Q: How can an antibody grip a site where small, greasy side chains and exposed backbone lie between acidic residues? The target is a thioredoxin from a Berkelbacteria bacterium: MSHVTSVTDAEFSTKVLEASKTKPVVVDFWAEWCGPCVAMAPTLEAVSAQFSDQVSFYKHNVDEQPLSPQQYSVMSIPTLIFFKNGLPASQLVGLVEKETLIKQVEQLIG

The starting antibody Fv, numbered sequentially along each chain, is: VH: QVQLVQSGSELKKPGASVRISCKASGYTFTKHFINWVRQAPGQGLEWMGWIFVKKAKATYAQAFTGRFVFSLDTSVNTAYLQINSLEAGDTAVYYCARTDYEEGLAILYWGQGTLVTVSS VL: QSALTQPPSASGSPGQSVTISCTGTSSEVGSLDYVSWYQQHPGSAPKLIIYEASKRLSGVPDRFSGSKSGNTASLTVSGLQAEDEADYYCSSVGNNNNLVFGGGTKLTVL

Predicted starting complex, target first:
């Protein structure tokens, strides 16, 4: 069972921004051609499973869905943006270690 | 049994072009990245870039963004490296190699290498 | 210069242990969780031996082990044998949709 599901540009306001007002949301901006994005996917899945009751996780394909990456100035991938209270709260750019991701998720929860 | 079989050695003059083929077998060609790796005589491994086969999307290391072109013919499960305007410094063994998702983008399967010699 | 630094040489006598280091700079290497190690004998293609820092490829003797700590990954060859004489390269996934190779270490068995 995957805890990281796709989110489109059309769904972004509802599933990410509005939803983050009650439960924080993490969005992984990625593409199939992005080697580091693919390498990080198992780590992101494991962390999402660990925090599924407290944080929602999505992936956003920048090739198919270009508007949200533009709006949030995603200049390189992978980029994880952490949303809380309807706003971007923090981000991690590039390939990150599992422990760093866990610490950032814990900070997001508060 | 996964195999990557490369074309034979090449002897070229400066200014010429060369195209190295890399024929894949034993797996679903479109589900993987193909790397190109250079090794000049007596030197270390140098990552040239990779191509994501499904989308034919090439990514080049900065040093290889000009004269080097990756391409594919998926009808025959073959990747190609073209080197244009050859220089003496291009003398090297060139490897094609498959990156595997399950091994953290490690390179498990390597071609046998193709020696390109550039001399006048 | 490579973003992954290895000693140019290492040596040991049969039966001893040798450790080869691979030190990353933070600017080009995102995580040492994805370090791979390759063995290359003269005239042959490189052969993967360790992936994801510490996982041994099936068929590789258990006297080869990998580890990481801080910004350094290490390959340890215990019970050194004559056939272990080879060049060893570390590699990692970089931050710019790339792979990075270390400069290589020539291991000599005395």
């Amino acid at each position: 069972m995957s805890h990281v599901t796709s989110v489109t540009d059309a769904e972004f306001s509802t599933k990410v921004l509005e939803a983050s007002k009650t439960k924080p949301v993490v969005v992984d901006f990625w593409a199939e051609w992005c080697g580091p994005c693919v390498a990080m996917a198992p780590t992101l899945e494991a962390v999402s499973a660990q925090f599924s009751d407290q944080v929602s996780f999505y992936k956003h394909n920048v090739d198919e869905q270009p508007l949200s990456p533009q709006q949030y100035s995603v200049m390189s991938i992978p980029t994880l943006i952490f949303f809380k209270n309807g706003l971007p709260a923090s981000q991690l750019v590039g390939l990150v270690e599992k422990e760093t991701l866990i610490k950032q998720v814990e900070q997001l929860i508060g | 049994q996964v195999q990557l079989v490369q074309s034979g050695s090449e002897l070229k003059k400066p200014g010429a072009s060369v195209r190295i083929s890399c024929k894949a077998s034993g797996y679903t060609f479109t589900k993987h990245f193909i790397n190109w790796v250079r090794q000049a005589p007596g030197q270390g491994l140098e990552w040239m870039g990779w191509i994501f086969v499904k989308k034919a999307k090439a990514t080049y290391a900065q040093a290889f963004t000009g004269r080097f072109v990756f391409s594919l013919d998926t009808s025959v499960n073959t990747a190609y490296l073209q080197i244009n305007s050859l220089e003496a410094g291009d003398t090297a063994v060139y490897y094609c190699a498959r990156t595997d998702y399950e091994e953290g983008l490690a390179i498990l399967y390597w071609g046998q290498g193709t020696l390109v010699t550039v001399s006048s | 210069q490579s973003a992954l630094t290895q000693p140019p040489s290492a040596s040991g006598s049969p039966g001893q242990s040798v450790t080869i280091s691979c030190t990353g700079t933070s600017s080009e290497v995102g995580s040492l969780d994805y370090v791979s190690w390759y063995q290359q004998h003269p005239g042959s293609a490189p052969k993967l031996i360790i992936y994801e820092a510490s996982k041994r490829l099936s068929g590789v003797p258990d006297r080869f082990s990998g580890s990481k700590s801080g910004n350094t990954a290490s390959l340890t060859v215990s019970g050194l044998q004559a056939e272990d004489e080879a060049d060893y390269y570390c590699s990692s996934v970089g931050n710019n949709n790339n792979l990075v190779f270390g400069g290589g270490t020539k291991l000599t068995v005395l």

A: It has to cover nonpolar surface while leaving polar groups with partners or water. On the target, G35, P36, V38, A39, M40, T43 and K98 lie in helices, while E32, W33, D63, L95, V96 and E97 lie in loops. All structures and binding effects here are model predictions, not experimental findings. Each mutant is compared with the template, the best design so far.

Q: What comes of heavy-chain F33D in CDR-H1 with light-chain D33W in CDR-L1?

A: The pair is expected to hurt badly. In the template, heavy-chain F33 rests against target W33, and light-chain D33 lies against target E97 despite their like charges. The mutant has no reliable pose. Trading an aromatic contact for a charge may be costly, or tryptophan may not fit, but the effects cannot be separated. Neither edit is kept.

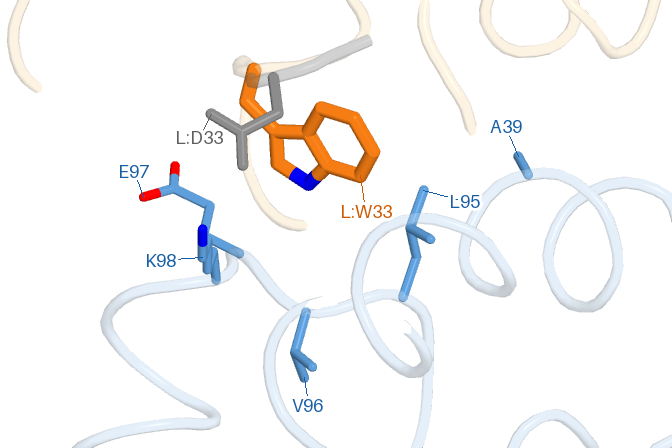
Light-chain D33W is shown near target L95, E97 and K98, with the old side chain gray, the new one orange and target residues blue. In every panel, a dashed line is a polar contact in that particular model; a bond that most other predictions lack is treated as absent in the text.

Q: And heavy-chain K55H in CDR-H2?

A: Predicted binding is about unchanged. The lysine only grazes target E32, and the histidine only grazes target W33 and D63. Heavy-chain L105 picks up target V38 and light-chain Y34 picks up target M40, without a net benefit. The template stays.

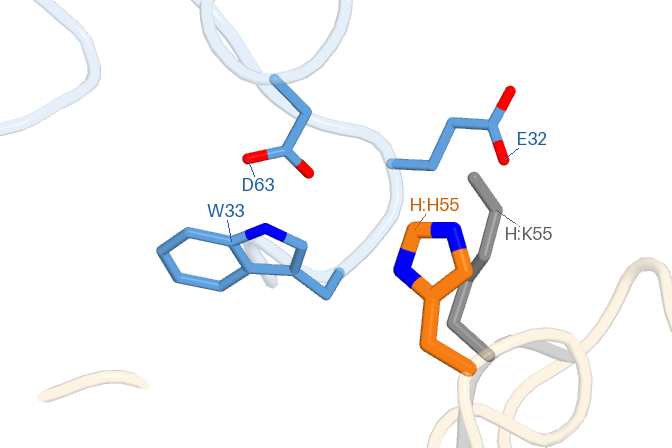
Heavy-chain K55H is shown with target E32, W33 and D63.

Q: What about heavy-chain Y101N in CDR-H3?

A: This is expected to help, and the mutant becomes the template. Both tyrosine and asparagine lie against target V38, so that contact does not need a ring. Light-chain Y34 also reaches target M40. The smaller residue may let the interface settle, though the same M40 contact brought no gain with heavy-chain K55H.

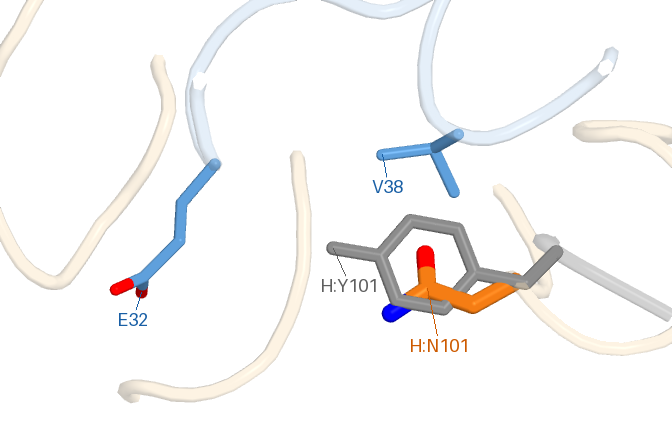
Heavy-chain Y101N is shown with target E32 and V38.

Q: How does heavy-chain A58T in CDR-H2 fare?

A: It is expected to make little difference. Neither alanine nor threonine keeps steady contact with the target, so the added hydroxyl has no evident partner there. The edit is left out.

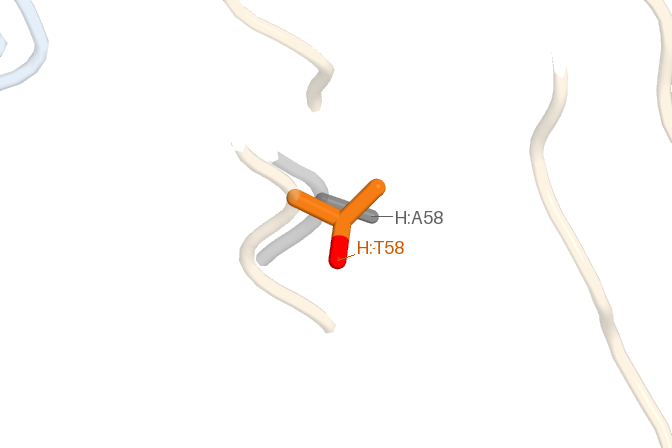
Heavy-chain A58T is shown with no target residue close enough to draw.

Q: What does heavy-chain L105I do in CDR-H3?

A: The expected effect is neutral. Leucine covers target G35 and A39, and isoleucine covers these plus V38. Light-chain Y34 gains a hydrogen bond to the backbone of target V96, but heavy-chain N101 loses target V38. The similar hydrophobic side chain seems mainly to redistribute contacts, and leucine stays.

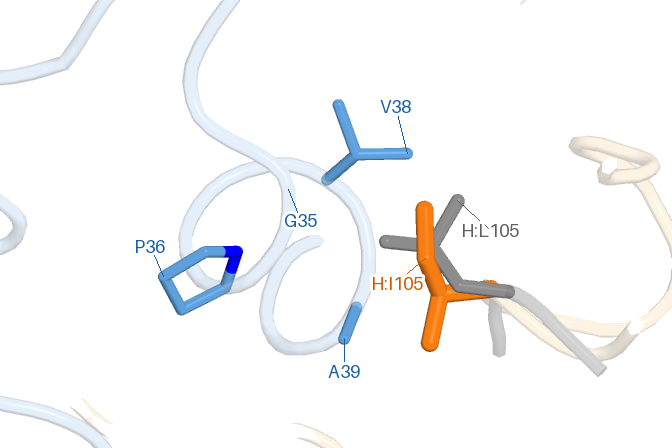
Heavy-chain L105I is shown with target G35, P36, V38 and A39.

Q: Suppose heavy-chain F52K in CDR-H2 is combined with heavy-chain L105F?

A: Together they are expected to hurt severely, and both are dropped. Heavy-chain F52 lies across target E32 and W33, while heavy-chain L105 sits on the helix at target G35 and A39. No dependable pose emerges for the mutant. Lysine lacks a flat face to offer the tryptophan, and a rigid ring may crowd the helix; either could be responsible.

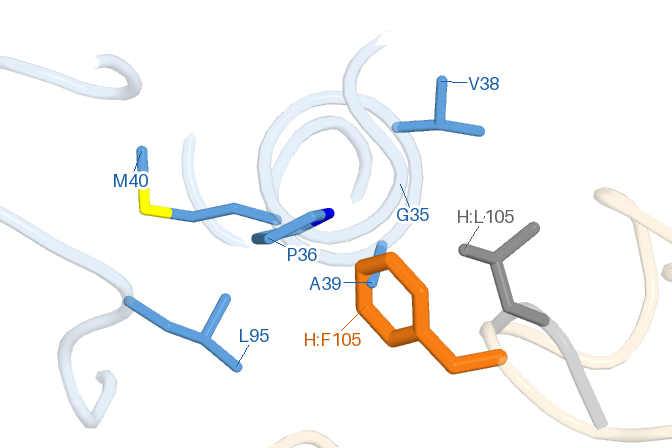
Heavy-chain L105F is shown near target G35, V38 and A39, with the mutant laid onto the template's pose.

Q: How about heavy-chain W50Q in CDR-H2 with light-chain Y34W in CDR-L1?

A: That is expected to hurt a great deal. Heavy-chain W50 covers target G35, where the lack of a side chain lets a ring approach the backbone. Light-chain Y34 nestles against target A39, M40 and L95 and hydrogen-bonds to T43. Glutamine gives up a ring, and tryptophan adds bulk while removing a hydroxyl. The mutant cannot be placed with confidence, so their separate roles are unclear. The template stands.

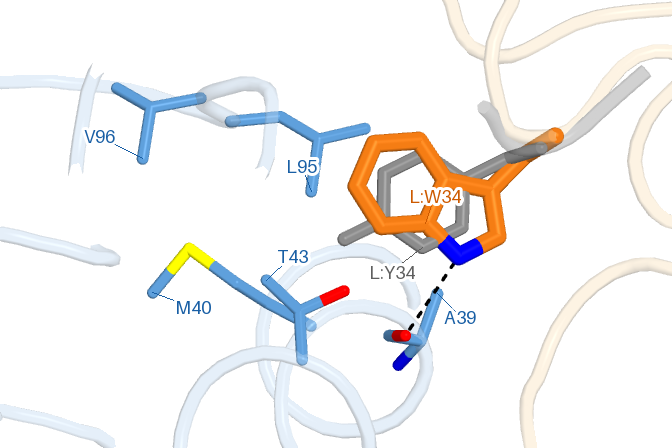
Light-chain Y34W is shown with target A39, M40, T43, L95 and V96.

Q: What happens with heavy-chain E103M in CDR-H3 and light-chain G30E in CDR-L1?

A: The combination is expected to help, and both edits enter the template. Heavy-chain position 103 has no steady target contact before or after, and light-chain position 30 goes from brushing target L95 to brushing E97. Elsewhere, heavy-chain F33 gains target G35, and light-chain Y34 hydrogen-bonds to the backbone of target V96. The edited residues' own contacts do not explain the gain, and neither edit can take the credit alone.

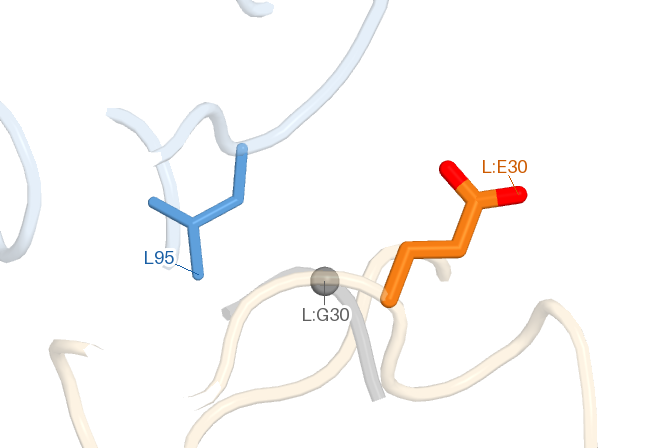
Light-chain G30E is shown with target L95.

Q: And heavy-chain N101W together with light-chain Y34W?

A: These are expected to hurt heavily, so neither is kept. Heavy-chain N101 touches target V38, while light-chain Y34 contacts target A39, M40, L95 and the V96 backbone. With both enlarged, there is no trustworthy pose. Crowding is plausible, and light-chain Y34W has now appeared in two poor mutants, though never alone.

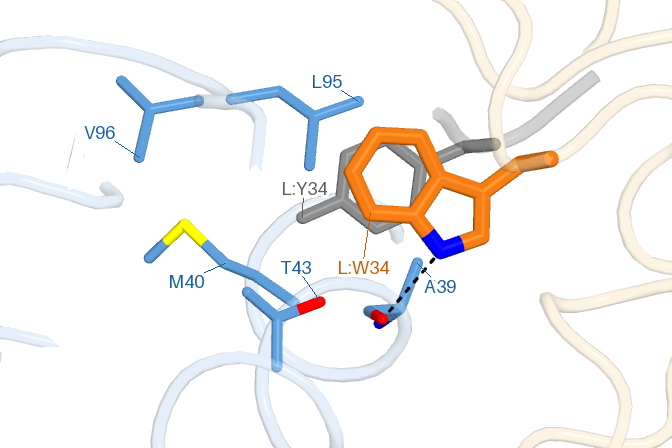
Light-chain Y34W is shown beside target A39, M40, L95 and V96.

Q: What of heavy-chain F52S with light-chain Y34N?

A: Binding is expected to be hurt sharply. The template's rings rest on target E32 and W33 from the heavy chain and on target A39, M40 and L95 from the light chain. The mutant adopts a different pose, with the serine hydrogen-bonded to target Q70 and the asparagine against target A10. Small polar residues probably cannot cover the original site as the rings do. The template is retained.

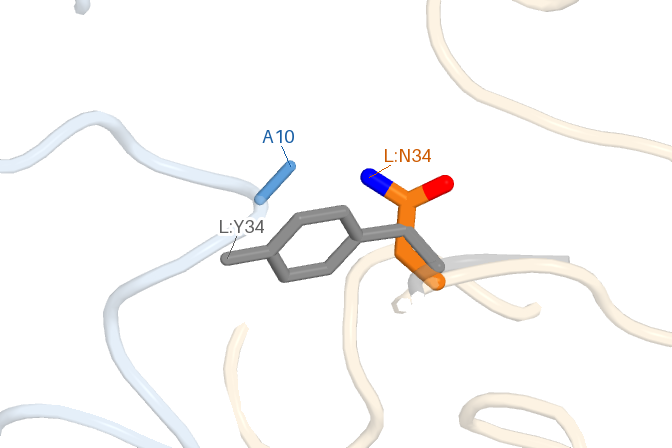
Light-chain Y34N is shown with target A10, with the old binder laid onto the new pose.

Q: What does heavy-chain A58T do on the present template?

A: Again, no real change is expected. Both side chains still lack a steady target contact, and alanine stays.

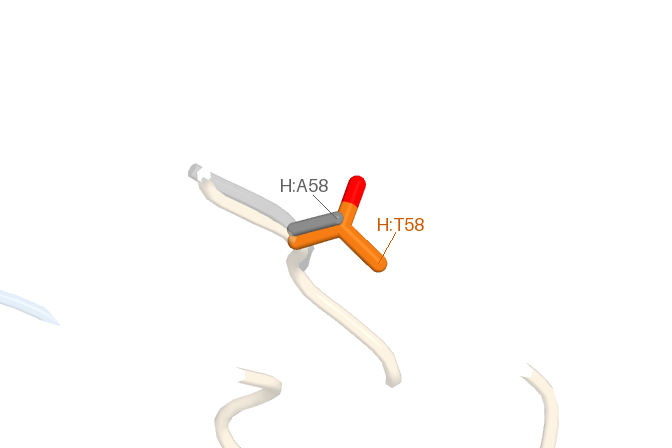
Heavy-chain A58T is shown, with no target residue near enough to appear.

Q: How do light-chain Y34S and light-chain N97L, in CDR-L3, fare together?

A: They are expected to hurt greatly and are discarded. Serine barely reaches target A39, giving up the tyrosine's packing and its bond to the target V96 backbone. Leucine still touches target P36, but its side chain cannot replace asparagine's hydrogen bond to the target G35 backbone.

Other contacts go too: heavy-chain F33 with target G35, heavy-chain K54 packing with target E32, and light-chain N95 with the target L95 backbone. Light-chain S31 gains packing on target L95, which apparently compensates little.

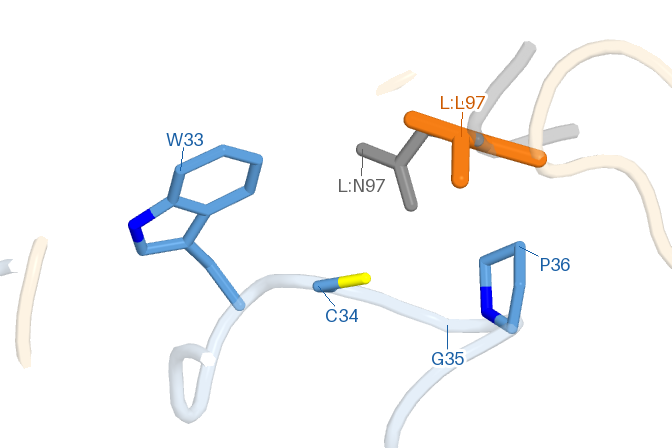
Light-chain N97L is shown with target W33, C34, G35 and P36.

Q: What about light-chain S31Y and D33S, both in CDR-L1?

A: This mutant is expected to hurt substantially. Light-chain S31 skims target L95, V96 and E97, whereas tyrosine makes no steady contact. Light-chain D33 rests on target E97 and hydrogen-bonds to the target K98 backbone, whereas serine only brushes E97. Removing the like charge may sound attractive, but it also removes that hydrogen bond. Either edit could drive the loss, and neither is kept.

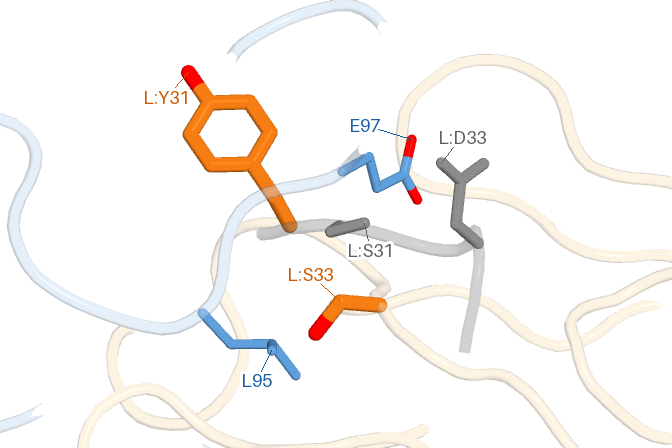
Light-chain D33S and S31Y are shown with target L95 and E97, with the old binder laid onto the new pose.

Q: And heavy-chain L105M with light-chain E30G?

A: This pair is expected to help and gives the new template. Leucine here covers target G35 and V38, and methionine adds A39, perhaps because its flexible chain follows the helix surface. The restored glycine grazes target L95 and V96 instead of E97, taking an acid away from an acidic neighbour. Light-chain S31 gains packing on target V96, while light-chain Y34 loses its bond to that residue's backbone. The benefit cannot be divided between the edits.

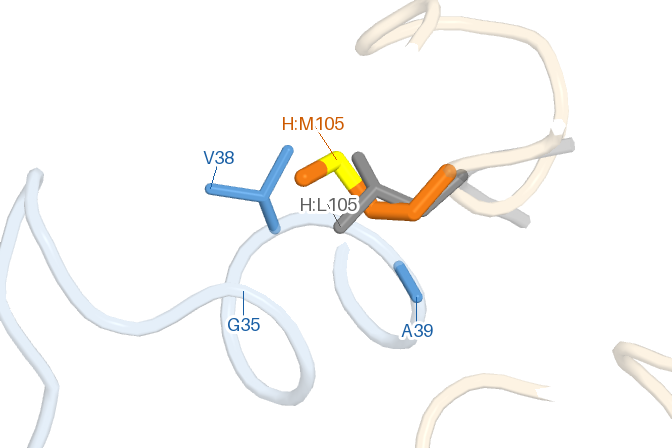
Heavy-chain L105M is shown with target G35, V38 and A39.

Q: What does heavy-chain H32N in CDR-H1 do?

A: It is expected to leave binding much the same. Neither residue steadily touches the target. Light-chain N97 gains packing on target W33, with no clear benefit, so histidine stays.

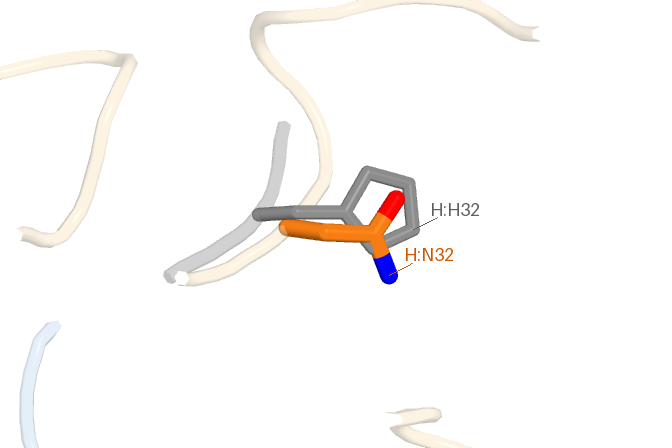
Heavy-chain H32N is shown with no target residue within drawing range.

Q: Which design is best overall?

A: The one carrying heavy-chain Y101N, E103M and L105M, with the light chain back at its starting sequence. It is predicted to bind far better than the start, with a confidently modelled interface: VH: QVQLVQSGSELKKPGASVRISCKASGYTFTKHFINWVRQAPGQGLEWMGWIFVKKAKATYAQAFTGRFVFSLDTSVNTAYLQINSLEAGDTAVYYCARTDNEMGMAILYWGQGTLVTVSS VL: QSALTQPPSASGSPGQSVTISCTGTSSEVGSLDYVSWYQQHPGSAPKLIIYEASKRLSGVPDRFSGSKSGNTASLTVSGLQAEDEADYYCSSVGNNNNLVFGGGTKLTVL

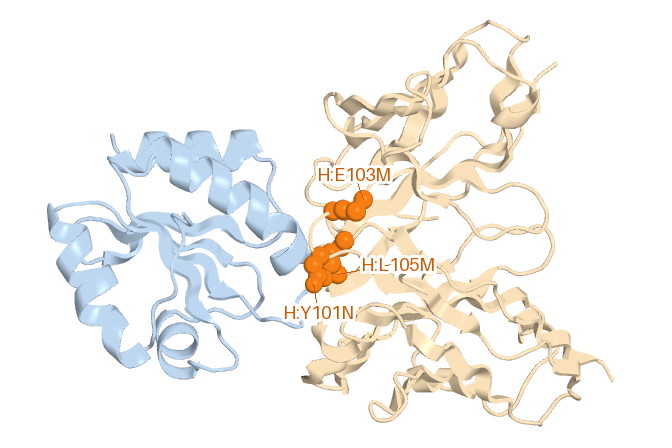
The final complex shows the target in pale blue, the binder in pale orange and side chains that differ from the start as orange spheres.

Q: So what does this target want from a binder?

A: The predictions favor aromatic cover over target W33 and G35, supplied by heavy-chain F33, W50 and F52. They favor tyrosine at light-chain 34, packing on target A39, M40 and L95 and hydrogen-bonding to T43. Along target G35, V38 and A39, they favor asparagine over tyrosine at heavy-chain 101 and an aliphatic chain at heavy-chain 105, methionine in the best design.

Polar partners complete the modelled interface. Light-chain N97 bonds to the backbone of target W33 and G35, light-chain N95 to that of target L95, and light-chain D33 to that of target K98. Heavy-chain K54, heavy-chain K55 and light-chain K68 form salt bridges with target E32, D63 and E97, respectively.

The predictions argue against replacing the interface rings with polar residues, adding bulky rings beside the helix, or sacrificing backbone hydrogen bonds to remove a like charge or add hydrophobic surface. Those warnings all come from paired edits, so they apply more firmly to the combinations than to any single position.